The target is a transcriptional regulator with an AbiEi antitoxin domain, from a type IV toxin-antitoxin system.

Target sequence: MTDTLPGVLLLHADAKLADAWVRRGVVPSYVVPLPGWTAIVPADHTQLGAPYDDSLTVLANRPVPTRLRTALGFFVIGDIAVVSAQTRGSRSTPRMLSWAPGHGADEMPGFPTLKVGQLAEAAGLHEGDVRAVTRVLGARTGRPVERLQELMKVLALPGAAMLRGEGVKSDLEAVLVEPDKSAVGHFEKVARDEDDMRAELREHS

Starting minibinder: DKELLKKELEELKEKYKDNKLIVAIIQRLIDYIEEDDDLLIGFKTYRINSIDTDSEEVKEAIKEIKKIMA

Backbone model:
Amino acid sequence: MTDTLPGVLLLHADAKLADAWVRRGVVPSYVVPLPGWTAIVPADHTQLGAPYDDSLTVLANRPVPTRLRTALGFFVIGDIAVVSAQTRGSRSTPRMLSWAPGHGADEMPGFPTLKVGQLAEAAGLHEGDVRAVTRVLGARTGRPVERLQELMKVLALPGAAMLRGEGVKSDLEAVLVEPDKSAVGHFEKVARDEDDMRAELREHS
Amino acid sequence: DKELLKKELEELKEKYKDNKLIVAIIQRLIDYIEEDDDLLIGFKTYRINSIDTDSEEVKEAIKEIKKIMA
């Protein structure tokens, strides 16, 4: 049985559109139809070299096309919980927040901040229930994965168990989707160009 | 929306036209936007966030790129 990675991306789109989007990326993923959402759960790391090898980072940073939005992401990257949101009014960069043990919620450097109200609105949460979201994000104890599961539950979102790989393999409608070789190959060529640019920048700093 | 992003980045490229490295960074992002390649747009934006430089001009350009992409 294939173990999953601790990440769930929820899309307001049907599974066929999500499947096509995964095929054009580099992250092997389970596509899981859920009530009101389609979940993308990373099944394995990419087959690319660092820093493109971490599927959680890759998926968290991939802009979601407008037709697949709203998009809500929940990822454990290192020892940090990362939450992302993209709505139909968003530009290319997701809004993000982080949460870390002993520190609590914080902004993600380099990203527009995802505010609690925006997260709750994107999840369709009734206005009176926002206090629970604030309380969960205000906690400073627990593990990142546990914090994300509790957050998803208070947001009334499906799929919290999938952060631990539960309910994915047993779901008869879940489909393991492998990236197309052409998509991976195209990305590899571009990744080498990026390495050249970074080397050039270091020479001129 | 794609056209607006491209226009704002073209204007930023003109602002920094004397810095060939900044121009190259911006032009590659414009190219990925033109090709509608969401994976490459995301990765270029991510990699820009991690640039470690002592150049104040490069730091400022990165901030402006992030603002446009936000």
């Amino acid at each position: 049985m294939t173990d999953t990675l601790p990440g769930v991306l929820l899309l307001h789109a049907d599974a066929k559109l999500a499947d096509a989007w995964v095929r054009r990326g580099v992250v092997p993923s389970y596509v899981v139809p859920l009530p009101g959402w389609t979940a993308i759960v990373p099944a394995d790391h990419t087959q690319l070299g660092a820093p493109y090898d971490d599927s959680l980072t890759v998926l968290a940073n991939r802009p979601v096309p407008t037709r697949l939005r709203t998009a809500l992401g929940f990822f454990v990257i290192g020892d940090i919980a990362v939450v992302s949101a993209q709505t139909r009014g968003s530009r290319s960069t997701p809004r993000m927040l982080s949460w870390a043990p002993g520190h609590g919620a914080d902004e993600m450097p380099g990203f527009p901040t995802l505010k609690v109200g925006q997260l709750a609105e994107a999840a369709g949460l009734h206005e009176g229930d926002v206090r629970a979201v604030t309380r969960v994000l205000g906690a400073r104890t627990g593990r990142p994965v546990e914090r994300l599961q509790e957050l998803m539950k208070v947001l009334a979102l499906p799929g919290a168990a999938m952060l631990r790989g539960e309910g994915v393999k047993s779901d008869l409608e879940a489909v393991l989707v492998e990236p197309d070789k052409s998509a991976v190959g195209h990305f590899e060529k571009v990744a080498r160009d990026e390495d050249d640019m970074r080397a050039e920048l270091r020479e001129h700093s | 929306d794609k056209e607006l992003l491209k226009k704002e980045l073209e204007e930023l490229k003109e602002k920094y036209k004397d810095n060939k490295l900044i121009v190259a960074i911006i032009q590659r992002l414009i190219d990925y936007i033109e090709e509608d390649d969401d994976l490459l747009i995301g990765f270029k934006t991510y990699r820009i966030n991690s640039i470690d430089t002592d150049s104040e001009e490069v730091k400022e350009a990165i901030k402006e790129i992030k603002k446009i992409m936000a």

Every structure and binding effect described here is a computer prediction, not a measurement.

Does G42D leave the binder's predicted affinity intact? No, it drops. G42, on the binder's third helix, only grazes the target's N61 and P63. Aspartate finds no stable partner, the binder shifts, and its E8 loses a salt bridge to target R91. A charged side chain may be hard to accommodate here.

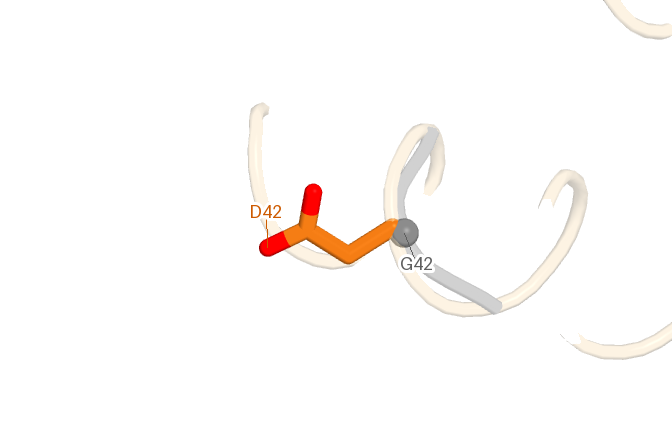
G42D, with the old binder overlaid on the new pose and no target residue near enough to draw; close-ups show old side chains in gray, new ones in orange and target residues in blue. The close-ups each come from a single predicted structure, whose polar contacts are dashed; the description keeps to bonds found in a majority of the models.

Tighter or looser binding after Y46I? Tighter, the model predicts. Further along the same helix, tyrosine rests against the target's T57 and N61. Isoleucine keeps both and adds P51, Y52 and V58, suggesting that a compact, branched hydrocarbon fits this patch better than a long aromatic ring. This variant becomes the template, the best design so far and the one the next mutations are made on and compared with.

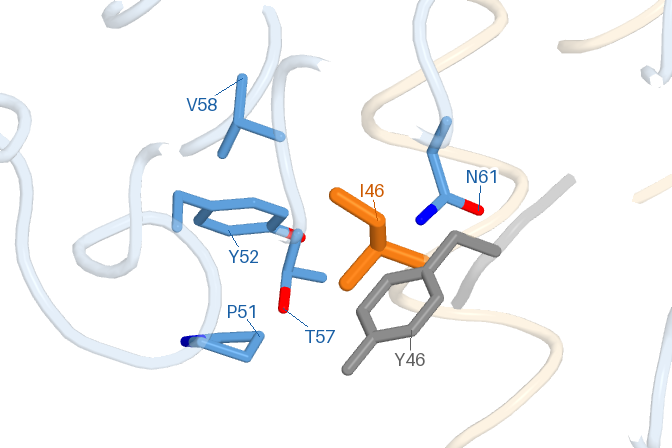
Y46I with target P51, Y52, T57, V58 and N61.

Is K20R+L21K+K44R a gain-of-affinity combination in the model? No, predicted affinity falls sharply. On helix 2, position 20 has no lasting contact either way, and position 21 still just brushes target L201. R44, on helix 3, even gains a salt bridge to target E194. These contacts don't explain the loss, and no single mutation can be blamed.

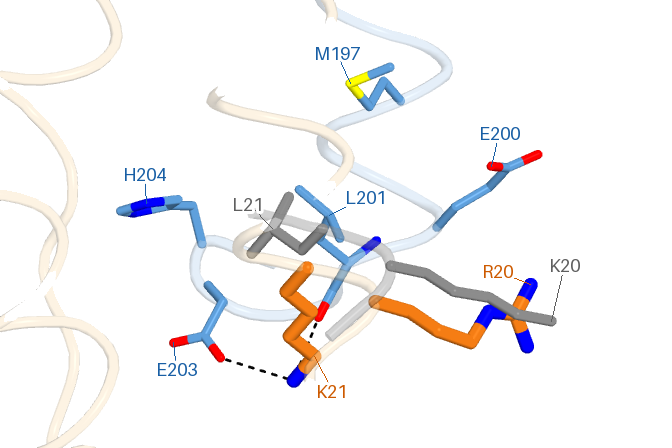
L21K and K20R with target M197, E200, L201, E203 and H204.

Were the binder to carry L21E alone, how would it fare? Likely worse than the template. Glutamate trades leucine's light touch on target L201 for salt bridges to R198 and R202, while the binder's M69 loses a backbone hydrogen bond to target S92. Exposed charge pairs compete with water, so they may add less than their appearance suggests.

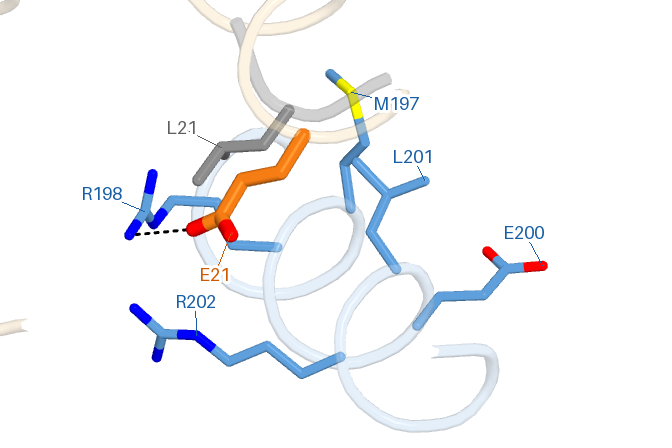
L21E with target M197, R198, E200, L201 and R202.

Does L39Q leave predicted binding unchanged? No, it goes up. Near the start of helix 3, leucine lies against the target's G25, V26 and R62. Glutamine keeps these, reaches F187 and hydrogen bonds to the backbone of V26. Its amide plausibly suits a loop with an available backbone group. L39Q joins the template.

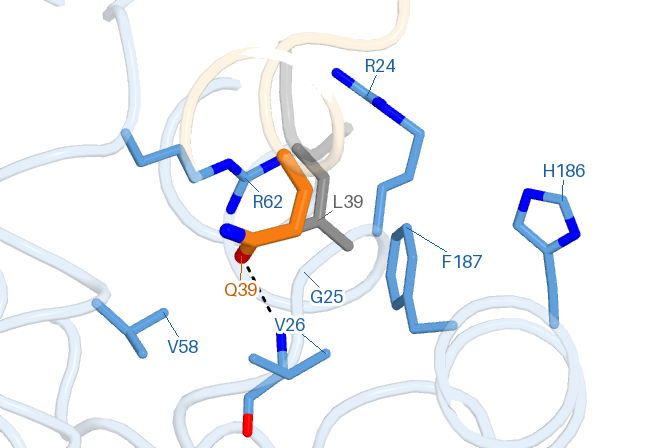
L39Q with target R24, G25, V26, V58, R62, H186 and F187.

Does predicted affinity survive I41S? No, it falls steeply. The binder's I41 sits against target P63, and with serine there the model finds no convincing bound arrangement. The small, polar side chain probably cannot replace isoleucine's hydrophobic cover over the proline ring.

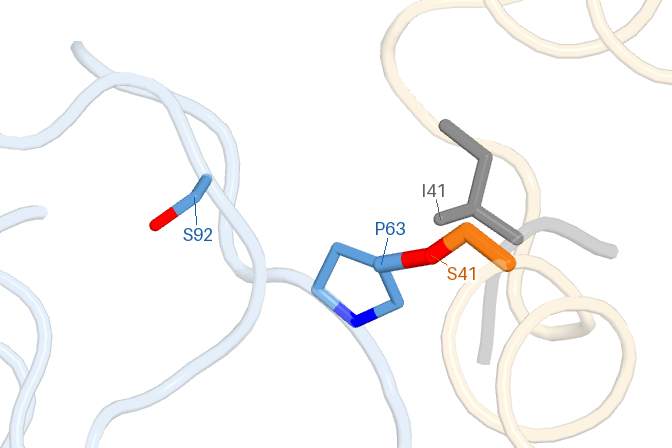
I41S with target P63 and S92.

Tighter or looser after R28K+F43M+T45I? Tighter, by prediction. On helix 2, K28 keeps arginine's contact with target M197 but gives up its salt bridge to E194. On helix 3, M43 stays on the target's Y52 and F187, leaving V26, L48 and V58 for V190, A191 and E194. I45 meets target F111, as threonine did. Flexible methionine may follow the target helix better, and isoleucine may suit the aromatic ring, but their contributions can't be separated. All three enter the template.

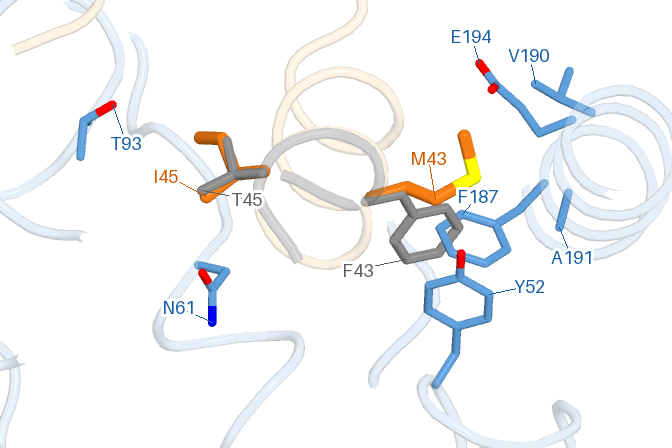
F43M and T45I with target Y52, N61, T93, F187, V190, A191 and E194.

Does Q39F count as a gain in modelled affinity? No, it brings a large loss. Phenylalanine still touches the target's V26, R62 and F187, but loses G25 and the backbone hydrogen bond. Far away, the binder's L5 and E8 let go of target R91, hinting that the bulky ring changes how the whole binder sits.

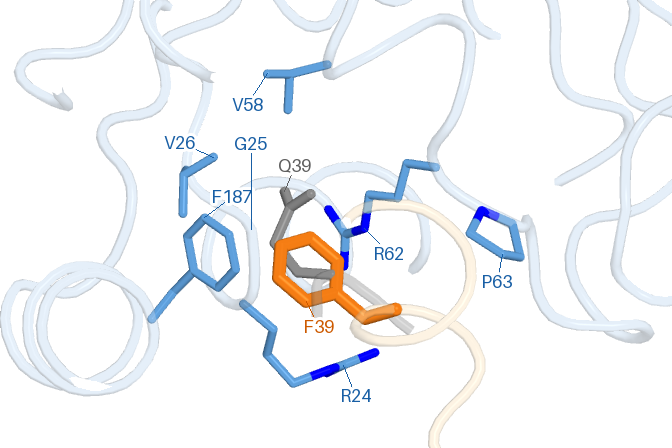
Q39F with target R24, G25, V26, V58, R62, P63 and F187.

How would a binder carrying I41Y compare with the template? Likely far worse. Tyrosine keeps target P63 and reaches S92, but the binder's M69 loses its backbone bond to that same serine, and L5 leaves target R91. With serine also faring badly, position 41 seems to need a moderately sized hydrophobic side chain.

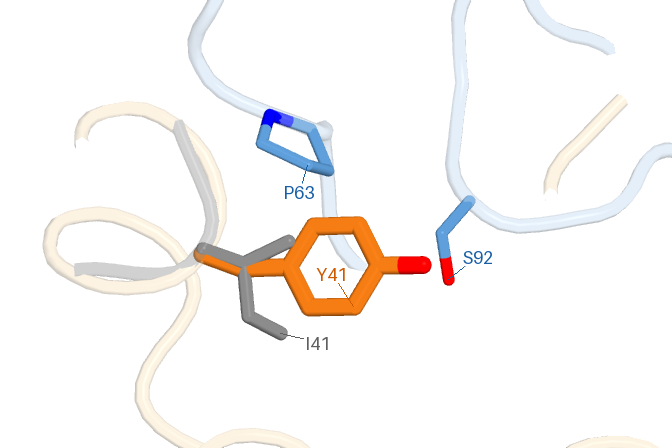
I41Y with target P63 and S92.

Is computed binding unchanged by L40D? No, it goes down a long way. The binder's L40 covers the target's F187 and V190. Aspartate gains a hydrogen bond to H186 and stays beside F187, but loses V190. One polar bond probably cannot pay for placing a charge against this greasy surface.

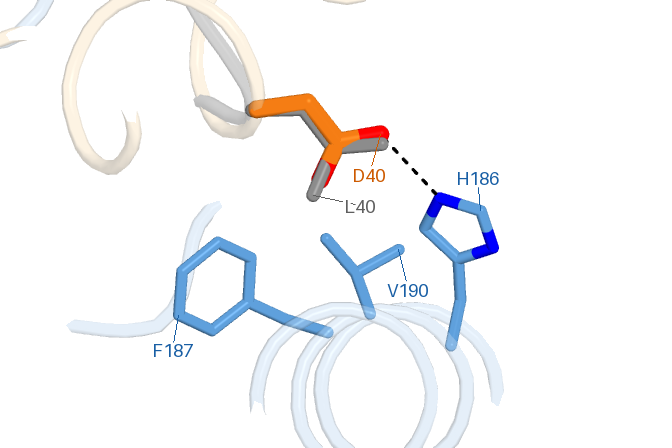
L40D with target H186, F187 and V190.

Does M69F leave predicted affinity intact? No, it weakens. At the end of helix 4, M69 holds the target's S92 and T93 through backbone hydrogen bonds. Phenylalanine keeps the backbone-to-backbone pairing and leans on S92, but loses a further bond to T93. That loss may matter, though the contacts offer only a thin explanation.

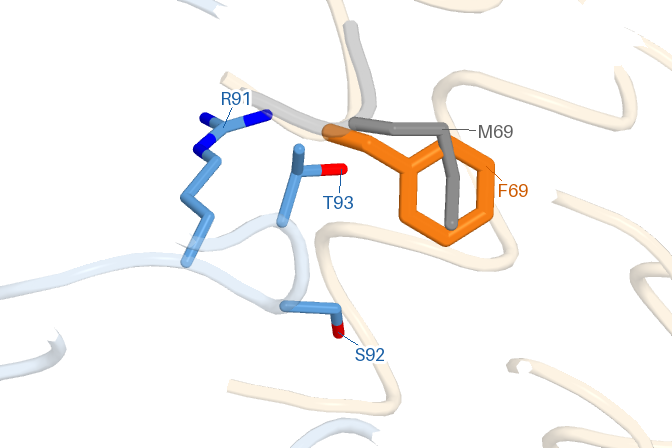
M69F with target R91, S92 and T93.

Tighter or looser with L21E+I46L+M69L? Looser, in the prediction. Position 21 leaves target E203 and only skims L201. L46 touches the same target residues as isoleucine, and L69 keeps methionine's hydrogen bonds. Elsewhere, the binder's M43 and I45 lose target A191 and F111. L21E was unfavorable on an earlier template, so neither new leucine is necessarily at fault.

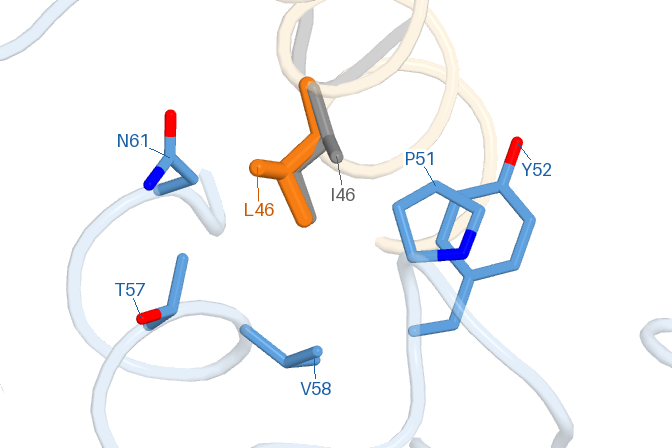
I46L with target P51, Y52, T57, V58 and N61.

Does L40M+R47M+A70K bring a predicted gain in affinity? No, it reduces it. M40 keeps the target's F187 and V190 and adds H186, while K70, at the binder's tip, adds F111 to P112. On helix 3, M47 lies against target E194 and R198 but cannot make arginine's salt bridges to E194 and D195 or its hydrogen bond to Y52. That lost network is a plausible cause, though R47M is not tested alone.

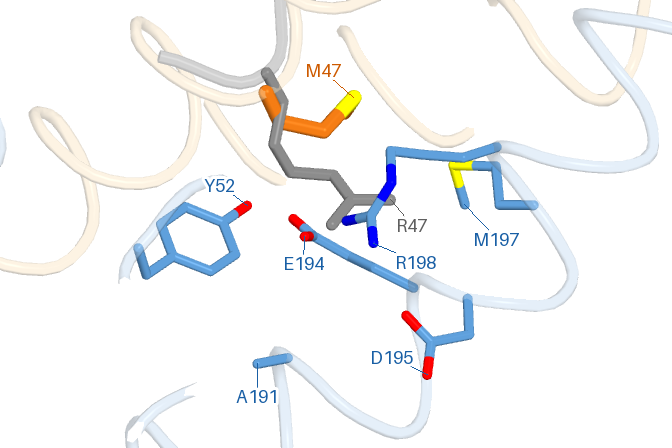
R47M with target Y52, A191, E194, D195, M197 and R198.

Were the binder to carry N49S, how would it do? Likely on par with the template, which stays as it is. Late in helix 3, asparagine only brushes the target's N61, G110 and F111, and serine brushes just F111. There seems to be little here to lose.

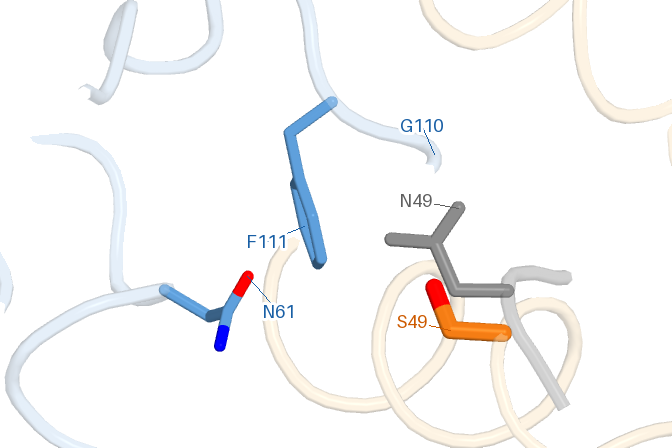
N49S with target N61, G110 and F111.

Does L21I+K44H+I68N leave modelled binding where it was? No, it goes down. I21 loses target E203 and hardly reaches L201. H44, shorter than lysine and mostly uncharged, gives up the salt bridge to target E194. On helix 4, N68 keeps the backbone hydrogen bond to target R91. The mutations at 21 and 44 alter the contacts most visibly, but none of the three is isolated.

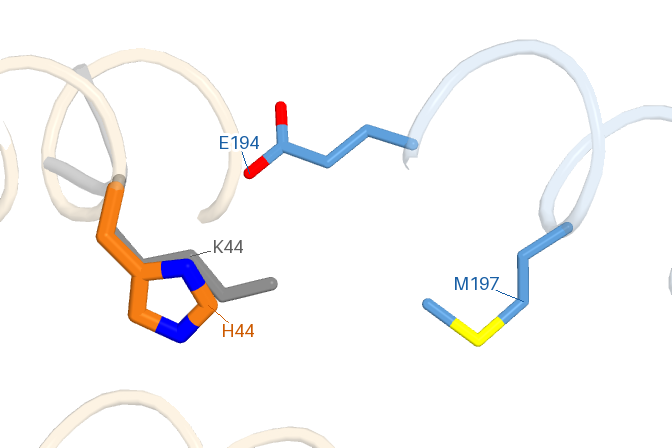
K44H with target E194 and M197.

Is predicted affinity intact after L5F+Q39A+K44E? Yes, it is about the same, and the template is retained. On helix 1, F5 rests on target R91 as leucine did. A39 loses glutamine's hydrogen bond and most of its packing. E44 sits near the like-charged target E194 but finds a salt bridge to R198. Gains and losses may cancel, yet neither Q39 nor K44 looks indispensable in this combination.

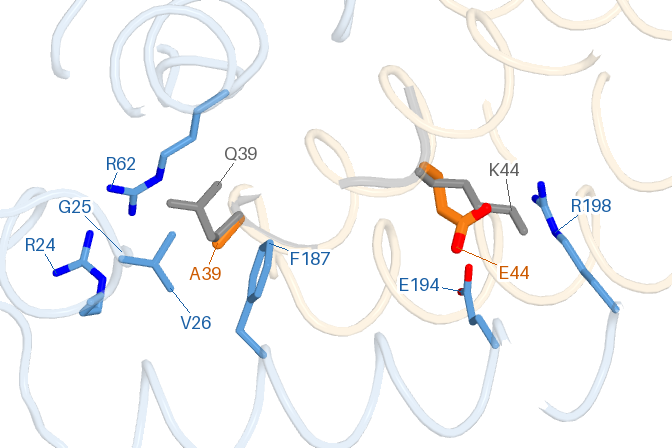
Q39A and K44E with target R24, G25, V26, R62, F187, E194 and R198.

Tighter or looser after L21K+L40V+I46Y? Much looser, the model says. K21 gains hydrogen bonds to the target's H204 and the backbone of E200. However, the shorter V40 loses target F187, and Y46 loses V58. Poorer hydrophobic packing by helix 3 would fit the earlier results at 40 and 46, though the blame can't be divided.

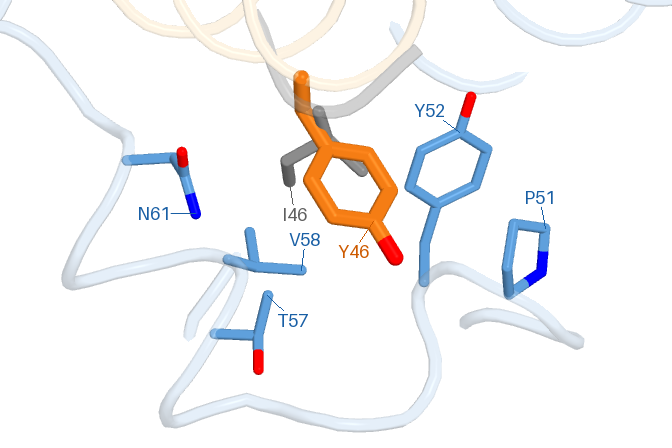
I46Y with target P51, Y52, T57, V58 and N61.

Is Y32K a gain-of-affinity mutation in the model? No, predicted affinity drops. On helix 2, tyrosine both covers target V190 and hydrogen bonds to E194. Lysine forms a salt bridge to E194 but leaves V190, and the binder's R47 loses its own bonds to E194. The new charge may simply displace an existing partner.

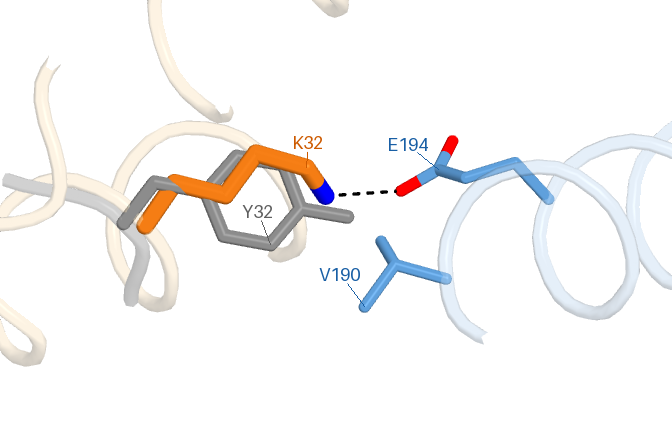
Y32K with target V190 and E194.

The best design overall carries R28K+L39Q+F43M+T45I+Y46I. It is predicted to bind far better than the starting binder, with a confidently modelled interface.

Final sequence: DKELLKKELEELKEKYKDNKLIVAIIQKLIDYIEEDDDQLIGMKIIRINSIDTDSEEVKEAIKEIKKIMA

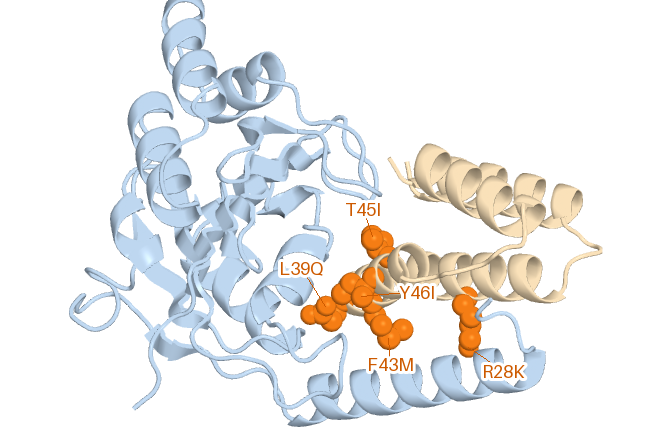
The final complex, with the target in pale blue, the binder in pale orange and side chains that differ from the start as orange spheres.

The predictions favor a binder whose third helix lays moderately sized hydrophobic side chains on the target: leucine at 40 on F187 and V190, isoleucine at 41 on P63, and isoleucine at 46 on Y52, T57, V58 and N61. The binder's M43 and I45 extend that surface, although they are supported only together with K28. Position 39 does well with glutamine reaching the target's V26 backbone, and may tolerate alanine.

Around this core, the favored design uses Y32 and R47 to engage target E194, with tyrosine also covering V190. It keeps leucine at 21, and holds the target's R91 to T93 loop through L5, E8 and the backbone of I68 and M69. Binder position 49 looks forgiving.

The predictions argue against aspartate at 40 or 42, serine at 41, and aromatic rings at 39, 41, 46 or 69. They also caution against chasing salt bridges: those introduced at 21 and 32 both come with weaker predicted binding. This target appears to reward well-fitted packing more than added charge pairs.